A phenylalanine, its aromatic ring carried on a loop, was the most distinctive residue of this site. It belonged to our target, an Ig-like domain-containing protein, and the binder was a nanobody of 122 residues.

Here was the target: MIFCYIFTGDVRQFSEFYFANEPQDMTVERDVPTMFNCMAIGNPKPTIEWKKDGTFLNLFGEMRRSILNNGSLRFSNIIHNKNEKPDEGLYQCVASVDSLGTIVSRMARLQVACKYISYSSNYGLMLDE

And here was the starting nanobody: EVQLVESGGGVVQPGRSLRLSCAASGFTISSSAMHWVRQAPGKGLEWIGNIRAIGSTEYNPSLKSLVTISRDDSTNTLYLQMNSLRAEDTAIYYCARQEGEDYGGGRSSVSWGKGTLVTVSS

Computed backbone of the complex, before any changes:
Amino acid sequence: MIFCYIFTGDVRQFSEFYFANEPQDMTVERDVPTMFNCMAIGNPKPTIEWKKDGTFLNLFGEMRRSILNNGSLRFSNIIHNKNEKPDEGLYQCVASVDSLGTIVSRMARLQVACKYISYSSNYGLMLDE
Amino acid sequence: EVQLVESGGGVVQPGRSLRLSCAASGFTISSSAMHWVRQAPGKGLEWIGNIRAIGSTEYNPSLKSLVTISRDDSTNTLYLQMNSLRAEDTAIYYCARQEGEDYGGGRSSVSWGKGTLVTVSS
Repeated sequence: MIFCYIFTGDVRQFSEFYFANEPQDMTVERDVPTMFNCMAIGNPKPTIEWKKDGTFLNLFGEMRRSILNNGSLRFSNIIHNKNEKPDEGLYQCVASVDSLGTIVSRMARLQVACKYISYSSNYGLMLDE
Repeated sequence: EVQLVESGGGVVQPGRSLRLSCAASGFTISSSAMHWVRQAPGKGLEWIGNIRAIGSTEYNPSLKSLVTISRDDSTNTLYLQMNSLRAEDTAIYYCARQEGEDYGGGRSSVSWGKGTLVTVSS
């Protein structure tokens, strides 16, 4: 989080530019909606983008994931199965104001929890799927 | 109101270069991710690449060596430079604004230009 200080006289006035909310680590279940919070304060209003594992997300034409008006990253559902785990990873919110530059949030980890399934024929055998 | 107007299309010979422009009004071009997309005859939309608010770019891997996206903030204009044009590059080229930074919902938060036709033909 970066602040621009205000200075008056010997202290010069700066525009404020910082994250009011930053993303936090979370553990979620597959096939449910979820959201990373991010809110940046600045004048003019900061532009928000998101990185996953160091790479900017390209959400153009995307139906499942979107960036909300407040900057938060929403998933309509989490995809996680044995062959593909596209949503697990490290996420970071990136805020930009042309006159002030770019700030980045803390890294936040998304992990997907295992579900327990009991079969009566298997007497409580746990299945991770 | 948000408006995007593409220009610079036309008939070009294979192997030549062409630069397309997208004039933006109603918003500051550096405040949003901006995209180029094309649609060849009888095909779906193909994403070409973008330029983010911070100025970084990303390209469709199949086109990366052939295209460059840039913008001029002083004229509020987005550019697509295309090199070594081929017949398969014949398409209508659109610029698009990803409004979703403030709107969320990727399916409904894109503003489109009306497109400019590029025909690569001898």

Every structure and every shift in binding that follows was computed, and none was measured. Numbering ran straight along each chain, without an antibody scheme. At the outset, the nanobody could not be placed reliably on the target.

The first step tried D102N in the binder's CDR3, and predicted binding dropped. The substitution removed a charge while keeping the shape, but neither version had a dependable pose, so contacts offered no explanation.

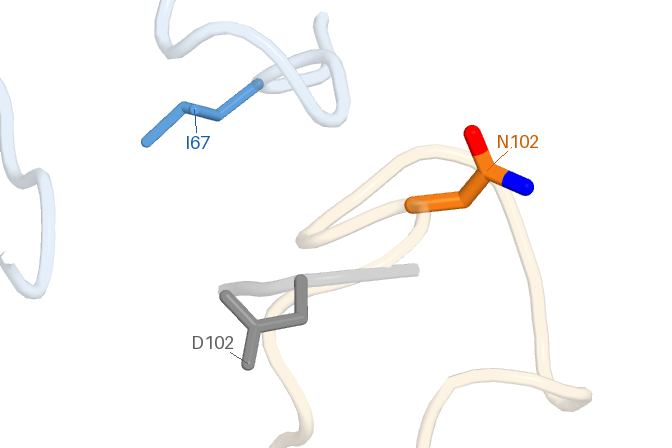
D102N near target Ile67, with the old binder laid onto the new pose, the old side chain gray, the new one orange and the target blue. These views use one predicted model apiece and draw its polar contacts as dashes; the text goes by what most predictions agree on, which may be fewer bonds.

Back on the starting design, G105D in CDR3 increased the predicted affinity and was kept. The binder now had a pose, although its Asp105 made no lasting contact with the target. Replacing a flexible glycine may have restricted the loop usefully.

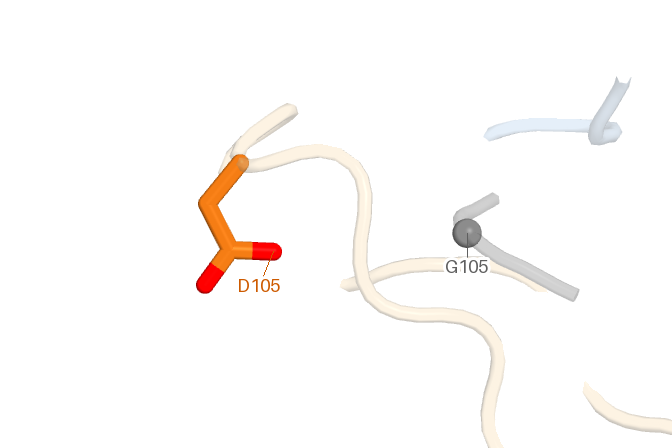
G105D, with the old binder laid onto the new pose and no target residue near enough to draw.

What E101D did to modelled binding was strengthen it, so it too was carried forward. In CDR3, Glu101 had hydrogen-bonded to target Ser66, rested against Leu68 and made backbone bonds with Ile67 and Asn69. Asp101 gave up the Asn69 bonds, kept the rest, and added packing on Ser66 and a salt bridge to target Arg74. Binder Trp47 also met target Asn58. The shorter side chain probably positioned the same charge better.

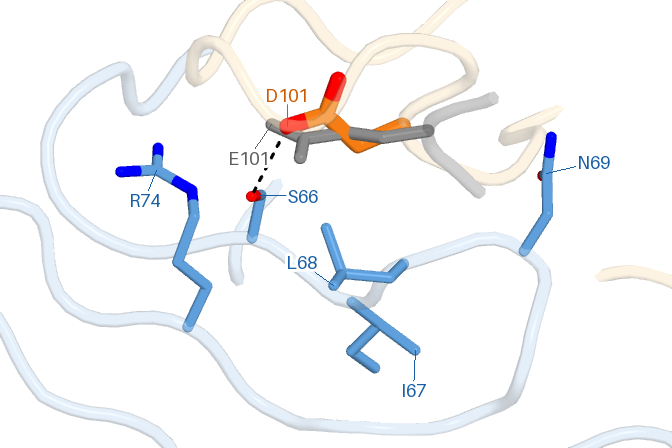
E101D with target Ser66, Ile67, Leu68, Asn69 and Arg74.

S56K, in CDR2, was predicted to be strongly unfavorable. The binder's serine had only grazed target Phe56, yet with lysine the pose became uncertain. Perhaps a long, charged side chain could not be accommodated beside that ring.

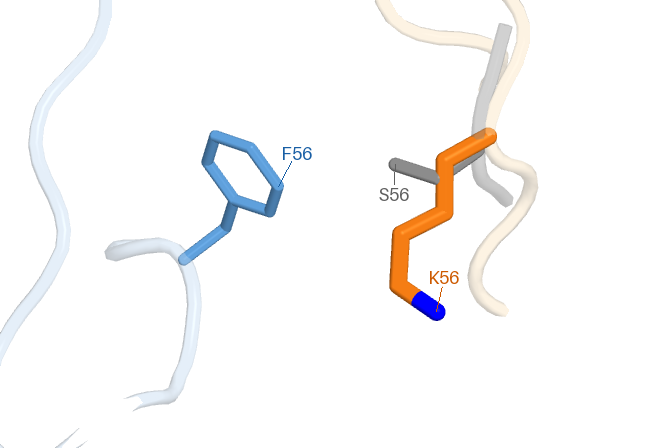
S56K beside target Phe56.

Relative to the best design so far, I54S hardly altered the computed association, and it was not kept. Ile54 in CDR2 had leaned on target Phe56, whereas serine made a backbone hydrogen bond to target Glu49. Binder Ser30 gained contact with target Asp98 while binder Trp47 left target Asn58, so gains and losses may have cancelled.

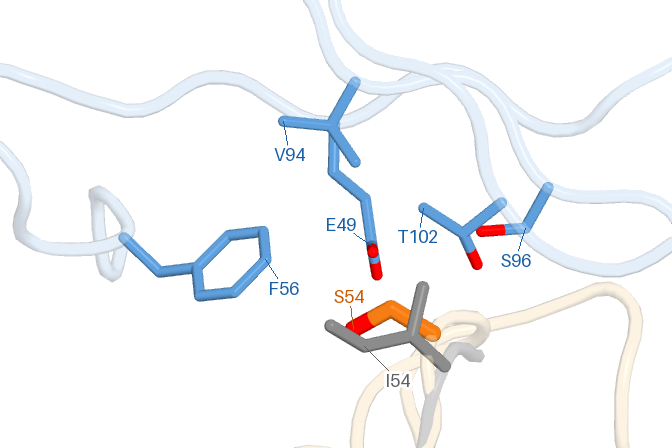
I54S among target Glu49, Phe56, Val94, Ser96 and Thr102.

D102S came out as roughly affinity-neutral in the prediction, and the aspartate stayed. Both side chains hydrogen-bonded to target Asn69, though the variant lost the contact between binder Trp47 and target Asn58. Charge therefore seemed dispensable here, which left the earlier asparagine result unexplained.

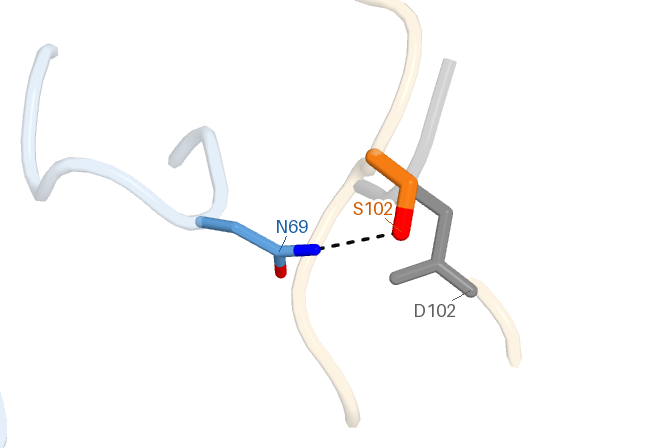
D102S beside target Asn69.

The next step tried R52A, and predicted binding fell sharply. Arg52 in CDR2 had lain against target Glu49 and Phe56; with alanine, no trustworthy pose remained. A lone methyl group presumably could not cover that surface.

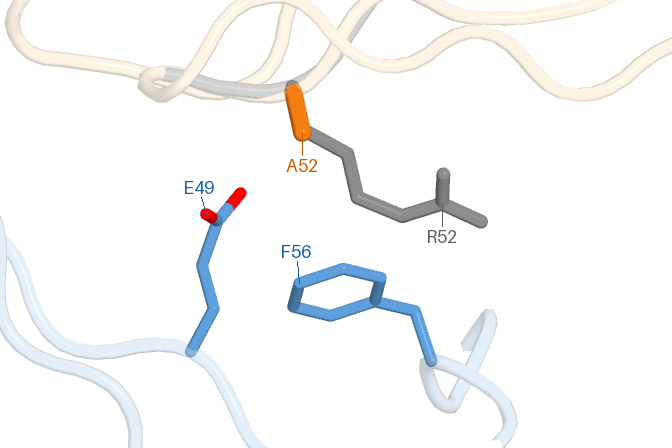
R52A laid onto the earlier design's pose, with target Glu49 and Phe56.

In CDR1, H35I greatly decreased the expected affinity. The binder's histidine had pressed against target Phe60, the loop phenylalanine we began with, and isoleucine left the placement in doubt. A flat, polar ring may have fitted where a branched hydrocarbon did not, even next to a hydrophobic partner.

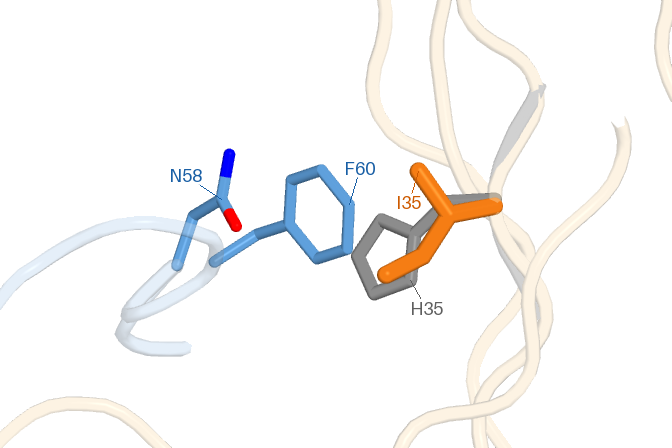
H35I laid onto the earlier design's pose, with target Asn58 and Phe60.

What D101G did to predicted binding was weaken it. Glycine preserved the backbone bond to target Ile67 but lost the contacts with Ser66, Leu68 and Arg74. A new hydrogen bond from binder Gln98 to the backbone of target Leu59 apparently did not make up for the missing side chain.

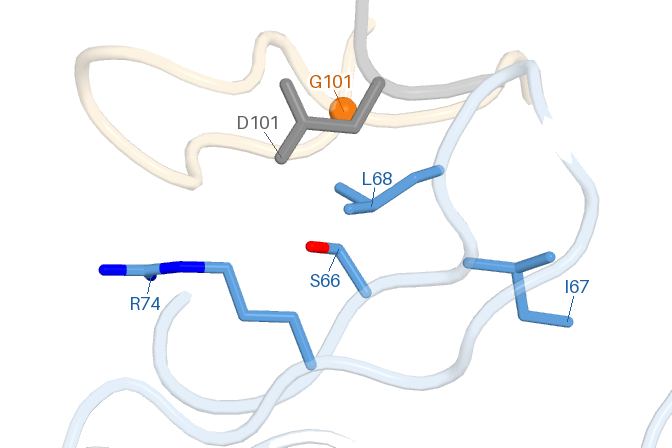
D101G with target Ser66, Ile67, Leu68 and Arg74.

R52Y was computed to be favorable, and it joined G105D and E101D in the best design so far. Like arginine, tyrosine covered target Glu49 and Phe56, and it added a hydrogen bond to the Phe56 backbone. Its neighbors gained too: binder Ile54 made a backbone bond to target Glu49 and touched Thr102, while binder Ser56 settled against target Phe56. Taken with the alanine result, this suggested that the position needed bulk more than positive charge.

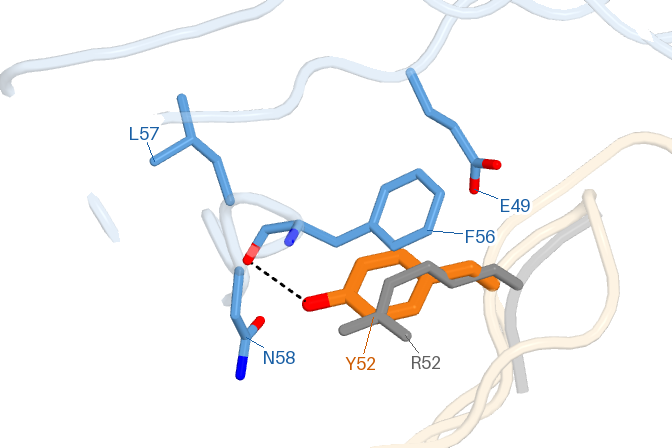
R52Y with target Glu49, Phe56, Leu57 and Asn58.

Relative to that design, G106I weakened the modelled association. Gly106 in CDR3 had skimmed target Glu62, Met63, Ser66 and Arg74, and isoleucine merely brushed Met63 and Arg74. The added bulk bought no real packing and may have strained the loop.

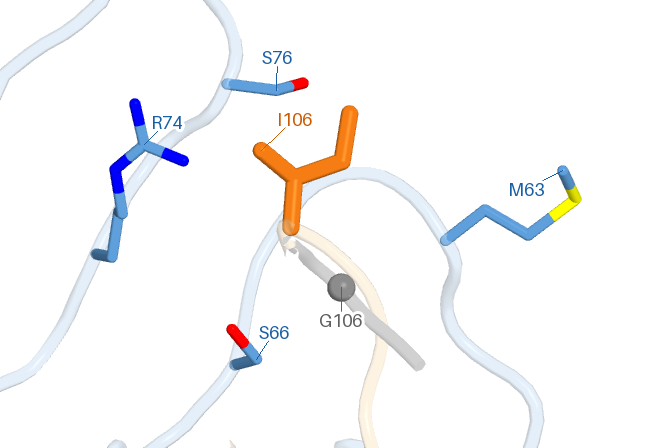
G106I near target Met63, Ser66, Arg74 and Ser76.

I54V was predicted to be affinity-enhancing and was retained. Valine kept isoleucine's backbone bond to target Glu49 and its packing against Phe56 and Thr102, while binder Ser30 traded a hydrogen bond to target Asp98 for packing. The smaller branched side chain may have fitted more easily, but the contacts did not clearly explain the gain.

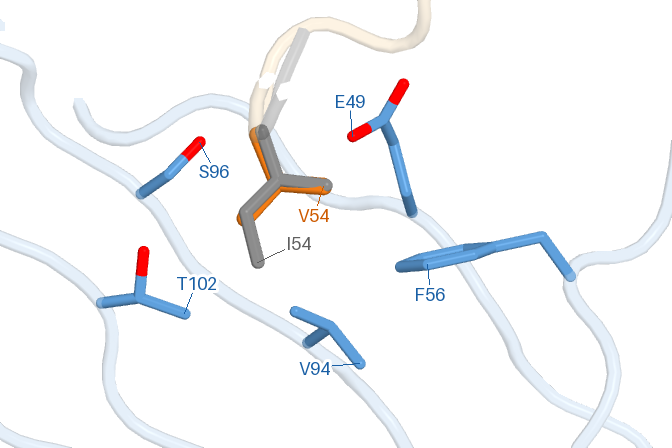
I54V among target Glu49, Phe56, Val94, Ser96 and Thr102.

Another step tried R107K in CDR3; predicted binding held about steady, and arginine stayed. Lysine lay against target Met63, which arginine had scarcely reached, but that closer contact brought no evident benefit.

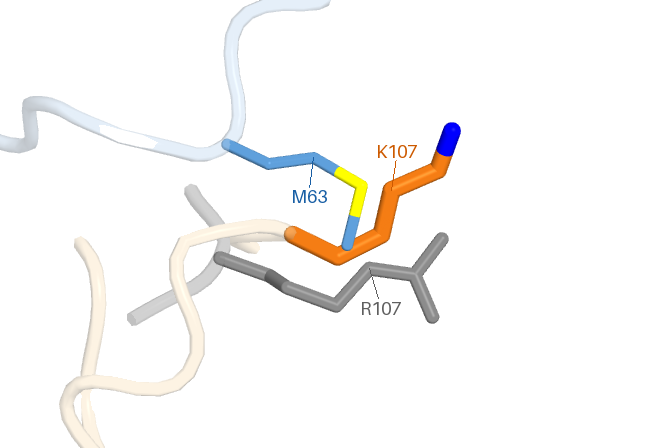
R107K beside target Met63.

Within the same loop, G106E decreased the computed affinity. Glycine's faint contacts with target Met63, Ser66 and Arg74 gave way to a glutamate with no consistent partner. Binder Asp101 recovered its salt bridge to target Arg74, which had lapsed by then, but binder Gln98 came off target Phe60. With both a hydrophobic and an acidic replacement faring worse, glycine's small size or flexibility probably mattered.

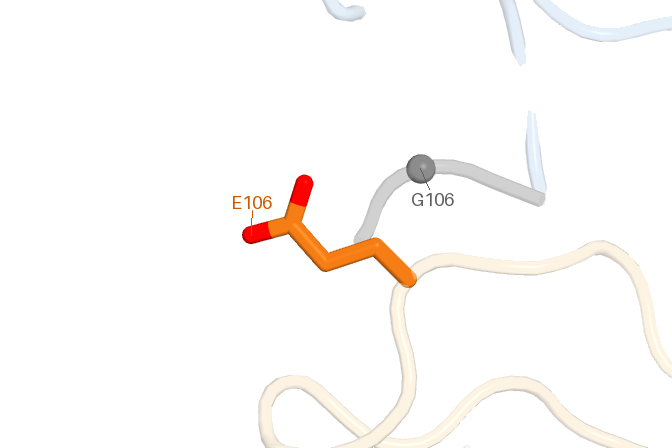
G106E, with the old binder laid onto the new pose and no target residue within drawing range.

What V54G did to expected binding was weaken it severely. Valine had contacted target Glu49, Phe56 and Thr102, and with glycine the binder had no reliable placement. Since serine had been tolerated here earlier, the likely trouble was losing the side chain altogether, or loosening CDR2.

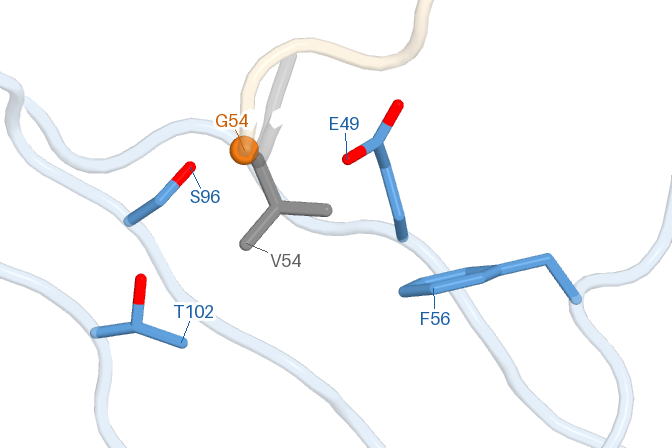
V54G laid onto the earlier design's pose, with target Glu49, Phe56, Ser96 and Thr102.

S30P, in CDR1, was modelled as about affinity-neutral and was not adopted. Proline sat against target Asp98 just as serine had, suggesting that the hydroxyl contributed little.

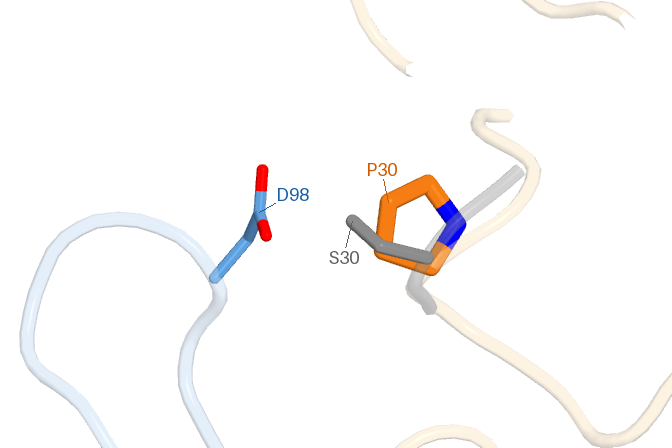
S30P beside target Asp98.

The best design overall thus carried R52Y, I54V, E101D and G105D. It had a confidently modelled interface and was predicted to bind far better than the start.

Its sequence was: EVQLVESGGGVVQPGRSLRLSCAASGFTISSSAMHWVRQAPGKGLEWIGNIYAVGSTEYNPSLKSLVTISRDDSTNTLYLQMNSLRAEDTAIYYCARQEGDDYGDGRSSVSWGKGTLVTVSS

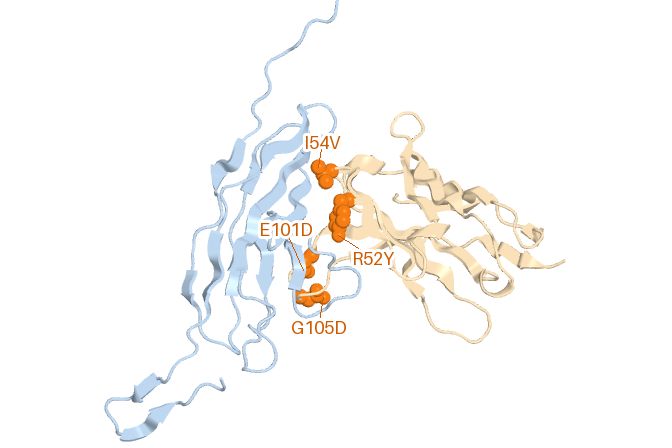
The final complex, with the target pale blue, the binder pale orange and the side chains that differ from the start as orange spheres.

So what did this target want from a binder? The predictions favored surrounding target Phe60 with binder His35, Val37, Trp47, Ala96, Gln98, Val110 and Trp112, although only His35 was tested. Around target Glu49 and Phe56, they favored a CDR2 with a large aromatic tyrosine at 52, a compact branched valine at 54 and a small serine at 56. Along target Ser66 to Asn69, they favored a short acid at binder position 101 and accepted either aspartate or serine as the hydrogen-bonding partner at 102. Further along CDR3, they preferred aspartate at 105, despite its lack of a steady contact, and glycine at 106. The substitutions to avoid most, by these predictions, were those that stripped the side chain from binder position 52 or 54, put lysine at 56, or exchanged His35 for isoleucine.